Q: The target is a BON domain-containing protein from Planctomycetota.

Target sequence: MQQSSTSQPDASFAVQADSHRNTSDRESSQETAVIKRIRFAFSTNPKVRAFSAGLQVSLEGSRIVLQGQAPSEADRQSLTALIRQAGVLGQICNHVLVG

Starting nanobody, numbered sequentially along the chain: QVQLVESGGGLVQAGDSLRVSCAGSGFTSSIQAMGWFRQAPGKEREFVASITSDGFTFYADSVRGRFTISRDNAESMMYLQMNSLKPEDTAVYYCAALRGGVYFLDDPDGYDYWGQGTQVTVSS

Computed backbone of the complex, before any changes:
């Protein structure tokens, strides 16, 4: 049961529901852990590691957003598979450019 | 009402194979992943295997190479084929389903629906 009395959208106790309060929650242990696991997966794959320093991984709501550049379309597409192989579920918005 | 019902558990000897099944019904929204967890007496529930809606499979290290998860979307069924069973595989096996969001496939806290479990006992 998701007893989410803390981060429920009905945050009736929230005096100021600005983006700062929501973004401080995105530094939650879960968000940090998801990004860390994804970056570890990128760093341990020899082909992706070669360009992974220029990749950005962020969470926007329920989406995993990838930005940056990859050497080829095959390299760009491989990022999704690596995230799944790391055991991470979430909608992946792959905005990585080829070039 | 979402319901998950496991079946196929039983008593087998070490080295045997066994297939457990999970029948799902009552889903009103798409399921993004389904998985198997297990719990031995006195231990915490642990991840076994999961399969995403697009067919990706993910396994705990302790079962990789011995267990195979699969799904039959037409029948709303999920299966776990367990080969080369060991006494340490003895546990109640639970089926679980995850609706969405960003989650670890191996974290039980992320799964929304659970079955009642089926006992698998592996004797030496």
């Amino acid at each position: 049961m998701q007893q989410s009395s803390t981060s429920q959208p009905d945050a009736s106790f929230a005096v100021q529901a600005d983006s700062h309060r929501n973004t401080s929650d995105r530094e939650s242990s879960q968000e940090t852990a998801v990004i860390k696991r994804i970056r570890f997966a990128f760093s341990t794959n020899p082909k992706v590691r070669a360009f992974s320093a220029g990749l950005q991984v962020s969470l926007e709501g329920s989406r995993i957003v990838l930005q940056g550049q990859a050497p080829s379309e095959a390299d760009r597409q491989s990022l999704t598979a690596l995230i799944r192989q790391a055991g991470v579920l979430g909608q992946i918005c792959n905005h990585v450019l080829v070039g | 009402q979402v319901q998950l019902v496991e079946s196929g558990g039983g008593l087998v000897q070490a080295g045997d194979s066994l297939r457990v099944s999970c029948a799902g019904s009552g889903f009103t929204s798409s399921i993004q992943a389904m998985g198997w967890f297990r719990q031995a007496p006195g231990k915490e529930r642990e991840f076994v295997a999961s399969i995403t809606s697009d067919g990706f499979t993910f396994y705990a290290d302790s079962v990789r190479g011995r267990f195979t998860i699969s799904r039959d979307n037409a029948e709303s069924m999920m299966y776990l084929q367990m080969n080369s069973l060991k006494p340490e595989d003895t546990a109640v096996y639970y089926c679980a389903a995850l609706r969405g969001g960003v989650y670890f496939l191996d974290d039980p806290d992320g799964y929304d629906y659970w079955g009642q479990g089926t006992q698998v006992t592996v004797s030496s």

A: All the structures and outcomes here come from computation, and none is an experimental measurement.

Q: What does Phe104Tyr, in the binder's CDR3, do?

A: It ranks lower than the starting design. Phe104 lies against the target's helical Ala33, Val34 and Arg37 and its loop residue Val88. With tyrosine, the binder cannot be placed reliably, so there are no new contacts to read. A plausible inference is that this largely nonpolar patch has little room, or no hydrogen-bonding partner, for the added hydroxyl.

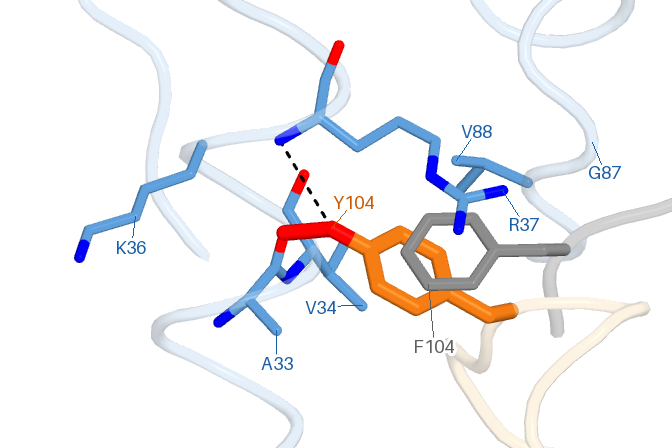
Phe104Tyr, with the old side chain in gray, the new one in orange and the target's residues, including Ala33, Val34, Arg37 and Val88, in blue. Throughout, dashed lines are the polar contacts of just the one model drawn; the text follows the consensus of the predictions, so the two can differ.

Q: How about Phe56Gln, in CDR2?

A: This edit is predicted to diminish binding. The binder's Phe56 rests against Arg84 and Gln85 on a target helix, and the glutamine variant has no dependable pose. Although both target residues have polar tips, their carbon stems may suit a flat ring better than a flexible amide.

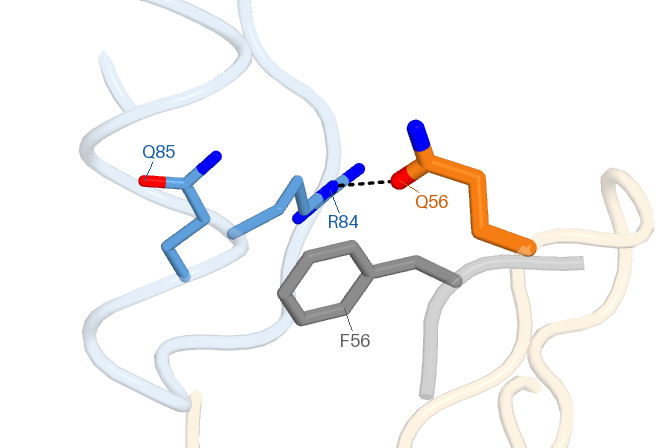
Phe56Gln beside the target's Arg84 and Gln85.

Q: What if Phe58Tyr, in CDR2, is combined with Phe104Tyr?

A: The pair is computed to be unfavorable. Phe58 ordinarily covers the target's Ala86 and Gly87, where a helix gives way to a loop, but this variant's placement is uncertain. Phe104Tyr already ranks lower alone, so the effect of a hydroxyl at position 58 remains unknown.

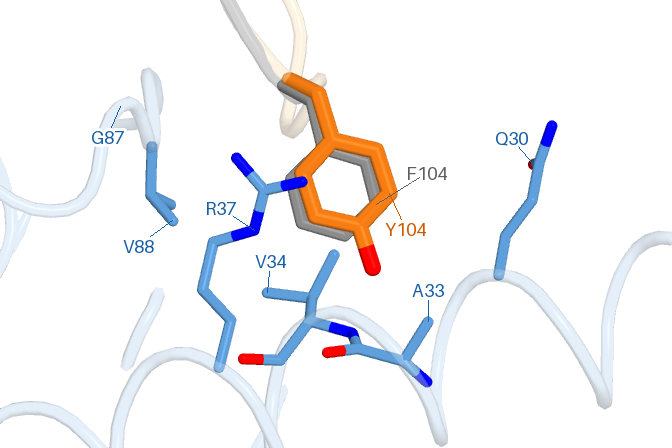
Phe104Tyr in the double variant, with the target's Ala33, Val34, Arg37 and Val88.

Q: And Phe56Leu together with Tyr103Phe, in CDR3?

A: That variant ranks lower too. In the starting design, Phe56 meets the target's Arg84 and Gln85, while Tyr103 makes a backbone-to-backbone hydrogen bond with the target's Leu89. Phenylalanine could in principle keep that bond, but no trustworthy pose emerges, and the two edits cannot be separated.

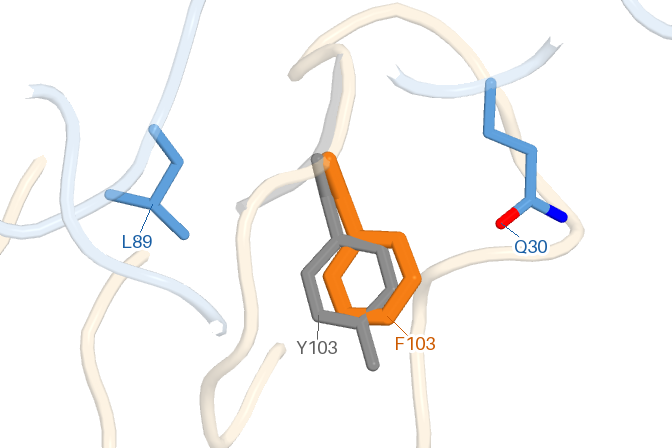
Tyr103Phe near the target's Gln30 and Leu89.

Q: What happens with Gly101Val, in CDR3?

A: The ranking is essentially unchanged. Gly101 only grazes the target's Ser62, Leu89 and Gly90, whereas valine makes firmer contact with Ser62. The pose shifts, though, and the binder's neighboring Val102 loses the target's Val34 and Ile64. The gain and the loss may cancel. The starting sequence remains the best design so far.

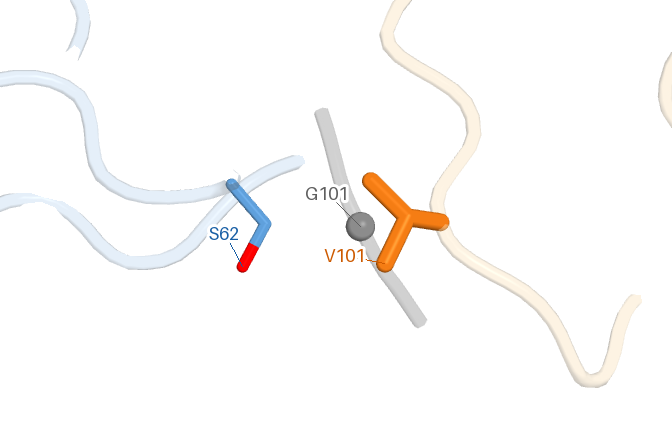
Gly101Val next to the target's Ser62.

Q: How does Tyr103Leu fare alongside Phe104Tyr?

A: Together they are predicted to diminish binding. The original residues supply the backbone bond to the target's Leu89 and the packing around its Val34, and neither can be assessed in the variant's uncertain pose. Tyr104 could account for the drop on its own, so this says little about leucine at 103.

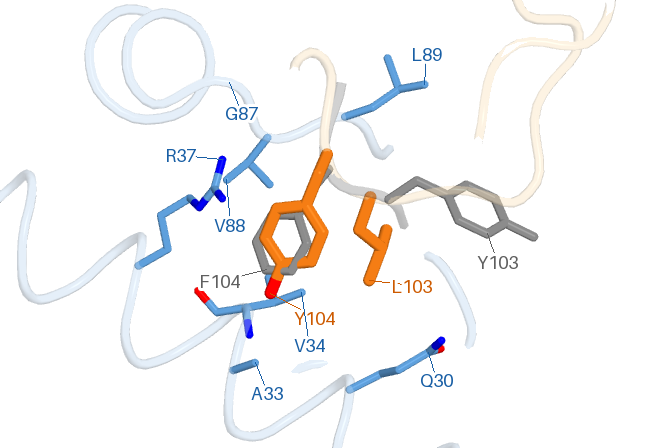
Tyr103Leu and Phe104Tyr, with the target's Gln30, Ala33, Val34, Arg37, Val88 and Leu89.

Q: What about Leu98Trp, in CDR3?

A: It is computed to be neutral. Leu98 touches the target's Leu89, and tryptophan keeps that contact while reaching Gly90. As the binder shifts, its Phe56 gains the target's Ala81 and its Tyr103 gains Gln30, but its Phe58 loses Gly87. The large ring seems to be accommodated without any net benefit, and the edit is not kept.

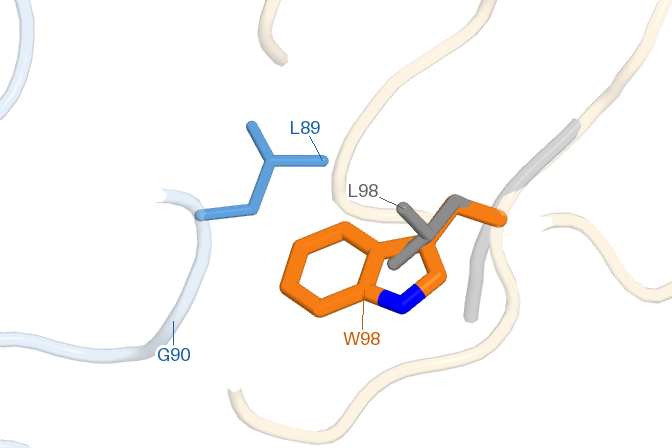
Leu98Trp with the target's Leu89 and Gly90, the old binder overlaid on the new pose.

Q: What does Asp106Phe, also in CDR3, do?

A: The edit is computed to be unfavorable. The binder's Asp106 forms a salt bridge with the target's Arg37. Phenylalanine has no charge to offer, and the variant cannot be positioned with any certainty. The likely inference is that the charge pair helps hold CDR3 against this helix.

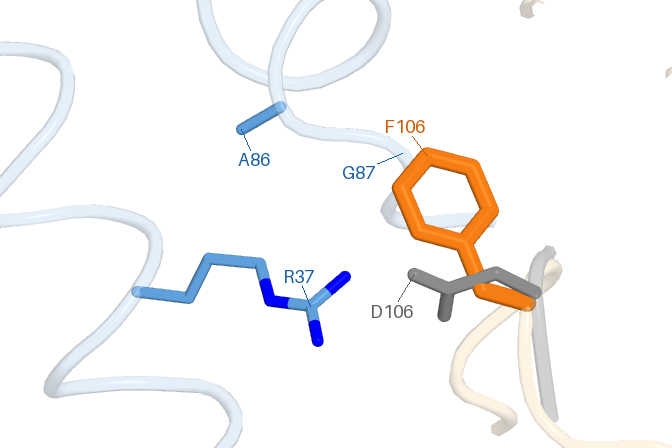
Asp106Phe near the target's Arg37, Ala86 and Gly87, the variant overlaid on the earlier design's pose.

Q: And Leu98Glu?

A: It ranks about level with the best design so far and is not adopted. Glutamate still contacts the target's Leu89, presumably through its carbon stem, and in the shifted pose the binder's Phe56 picks up Ala81. Since both a large ring and a charge are tolerated, position 98 is probably partly exposed to solvent.

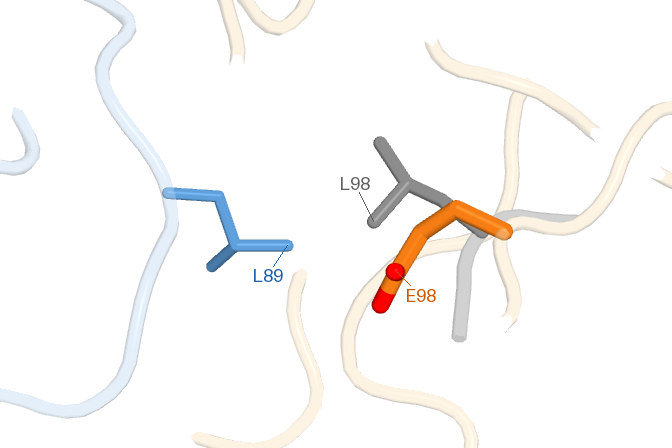
Leu98Glu beside the target's Leu89, the old binder overlaid on the new pose.

Q: How does Gly101Leu compare?

A: Predicted binding stays much the same. Of the target residues that glycine brushes, leucine keeps only a faint contact with Ser62. The pose moves, and the binder's Phe56 loses the target's Gln85. Taken with the valine result, this suggests that extra nonpolar bulk at 101 finds little to grip, so glycine stays.

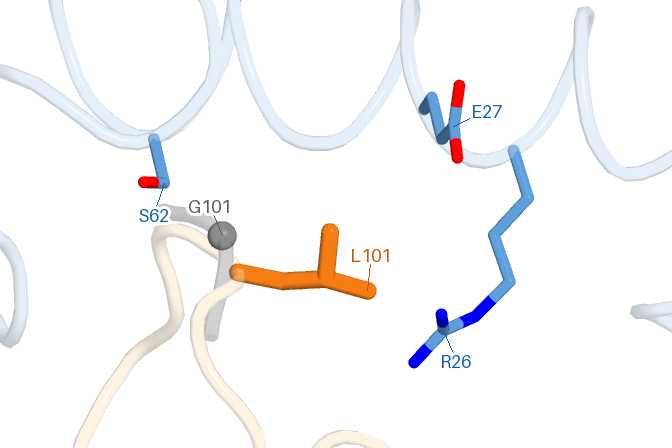
Leu101, from Gly101Leu, with the target's Arg26, Glu27 and Ser62, the old binder overlaid on the new pose.

Q: What comes of Phe56Arg with Asp106Ile?

A: This combination ranks lower. It removes both the ring that lies against the target's Arg84 and Gln85 and the acid that pairs with Arg37, and no reliable pose remains. A positive charge near Arg84 could also be repelled. Either edit might be responsible, as each position has already ranked lower with a different single replacement.

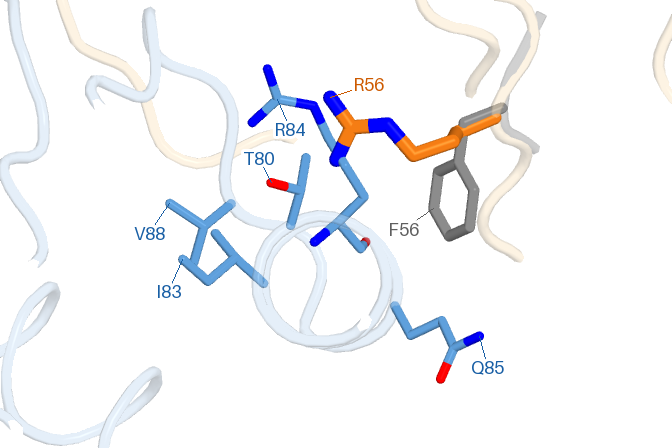
Phe56Arg near the target's Thr80, Ile83, Arg84, Gln85 and Val88, the variant overlaid on the earlier design's pose.

Q: And Phe58Val with Phe104Ser?

A: Binding is predicted to diminish. Phe58 covers the target's Ala86 and Gly87, and Phe104 covers the patch around Val34, but with both rings gone the binder's placement is unresolved. Valine has less reach, and serine is small and polar, so lost nonpolar contact is a reasonable guess. Neither edit is isolated here.

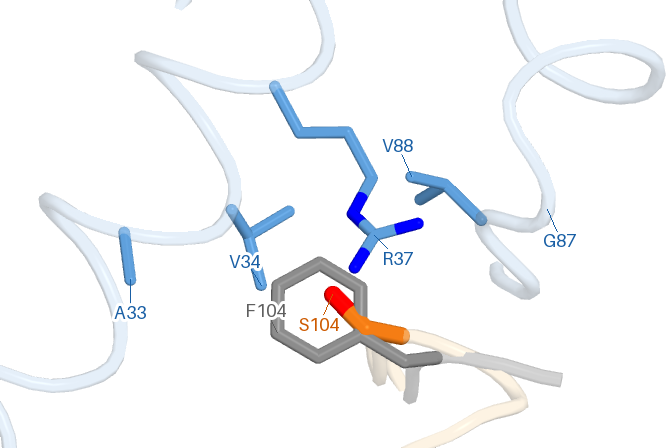
Phe104Ser facing the target's Ala33, Val34, Arg37, Gly87 and Val88.

Q: What does Phe58Trp do by itself?

A: It leaves the ranking about where it was. The pose shifts, and the larger ring meets the target's Gln85 and Gly87 instead of Ala86 and Gly87. This surface appears to accept either ring, with one contact traded for another. The starting sequence is still the best design so far.

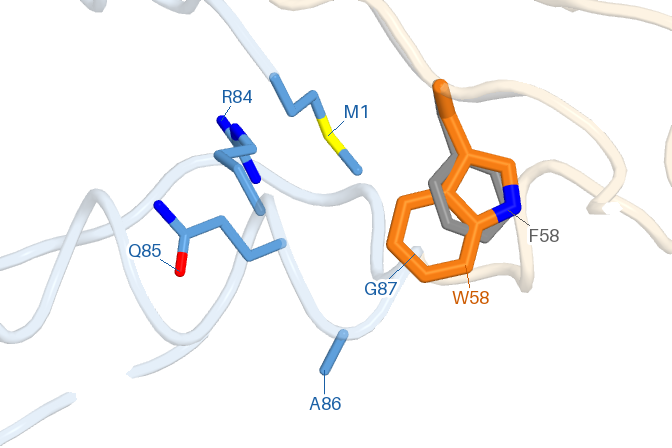
Phe58Trp with the target's Arg84, Gln85, Ala86 and Gly87, the old binder overlaid on the new pose.

Q: What about Leu98Ile and Val102Ile, both in CDR3?

A: The variant ranks higher and becomes the best design so far. Ile98 contacts the target's Leu89, as leucine does. Ile102 retains valine's backbone hydrogen bond to the target's Gln30 and its contacts with Val34, Leu59, Ser62 and Ile64, and it also reaches Arg63. With a shift in pose, the binder's Phe56 exchanges Gln85 for Ala81.

Isoleucine's extra carbon may better fill the space between the target's helix and strands. Neither edit appears alone, however, so the credit belongs to the pair, and both are carried forward.

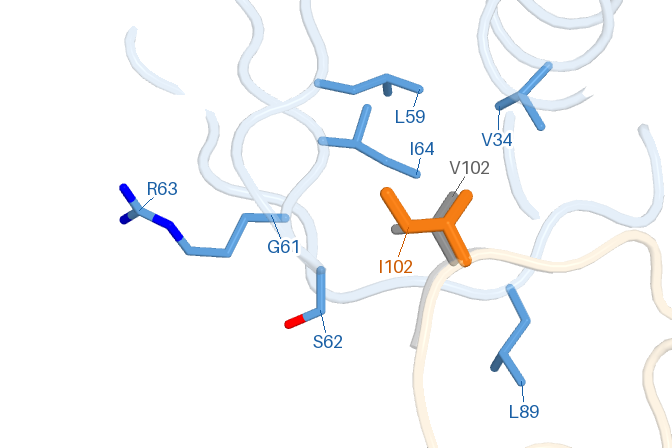
Val102Ile among the target's Val34, Leu59, Ser62, Arg63 and Ile64.

Q: On that background, what does Tyr103Val do?

A: It is predicted to boost binding by a large margin, and it is kept. Val103 preserves tyrosine's backbone hydrogen bond with the target's Leu89 and adds packing against that same residue. Valine branches close to the backbone and favors an extended conformation, so it may steady the pairing while supplying a compact nonpolar surface. The phenylalanine and leucine variants at 103 carry other edits, so they do not show whether that branching is essential.

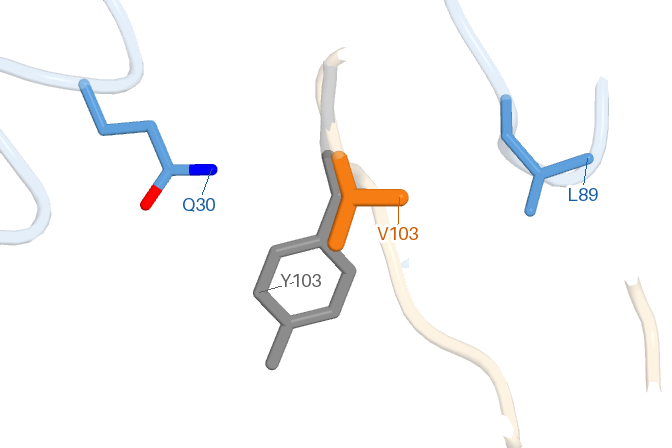
Tyr103Val near the target's Gln30 and Leu89.

Q: What happens when Phe104Leu is added?

A: This edit is computed to be favorable against the best design so far, and it is carried forward. Leucine keeps the target's Ala33, Val34 and Arg37 but gives up Val88, and the binder's Phe58 loses a contact with Gln85. Those losses do not explain the gain. Perhaps a smaller, still nonpolar side chain sits more easily against the helix, which would fit the lower ranks of the tyrosine and serine variants.

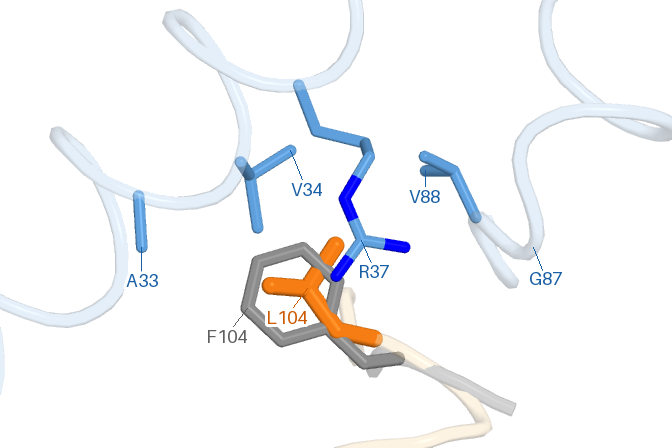
Phe104Leu with the target's Ala33, Val34, Arg37, Gly87 and Val88.

Q: Which design is best overall?

A: The one carrying Leu98Ile, Val102Ile, Tyr103Val and Phe104Leu. It ranks far higher than the start, and its interface is predicted with confidence.

Its sequence: QVQLVESGGGLVQAGDSLRVSCAGSGFTSSIQAMGWFRQAPGKEREFVASITSDGFTFYADSVRGRFTISRDNAESMMYLQMNSLKPEDTAVYYCAAIRGGIVLLDDPDGYDYWGQGTQVTVSS

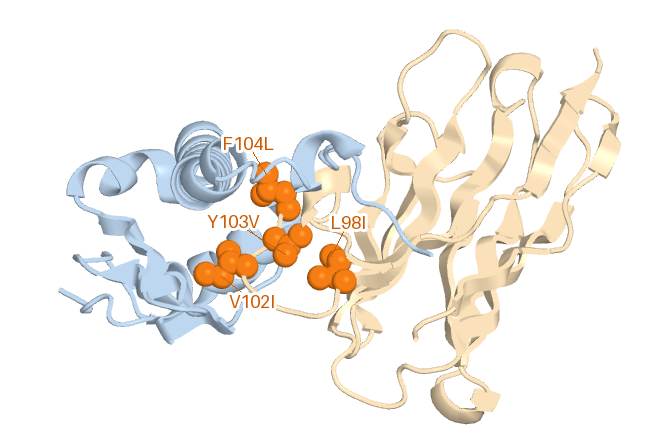
The whole final complex, with the target in pale blue, the binder in pale orange and the side chains that differ from the start as orange spheres.

Q: What does this target want from a binder?

A: The predictions favor a CDR3 that pairs its backbone with the target's loop and presents medium-sized aliphatic side chains. The binder's Val103 and Leu105 hydrogen-bond through their backbones to the target's Leu89 and Gly87, respectively, and valine at 103 gives the largest predicted gain. Ile102 sits among the target's Val34, Leu59, Ser62, Arg63 and Ile64, while Leu104 lies against Ala33, Val34 and Arg37. The binder's Thr52, Ile98 and Leu105 gather around the target's Leu89.

Beyond that core, they favor an acid at binder position 106 to pair with the target's Arg37, phenylalanine at 56 against Arg84, and phenylalanine or tryptophan at 58 over Gly87. Positions 98 and 101 tolerate some variety, but added bulk there brings no predicted benefit. The changes to avoid are tyrosine at 104, glutamine at 56 and loss of the charge at 106. Serine at 104 and arginine at 56 are also suspect, though each appears only alongside another edit.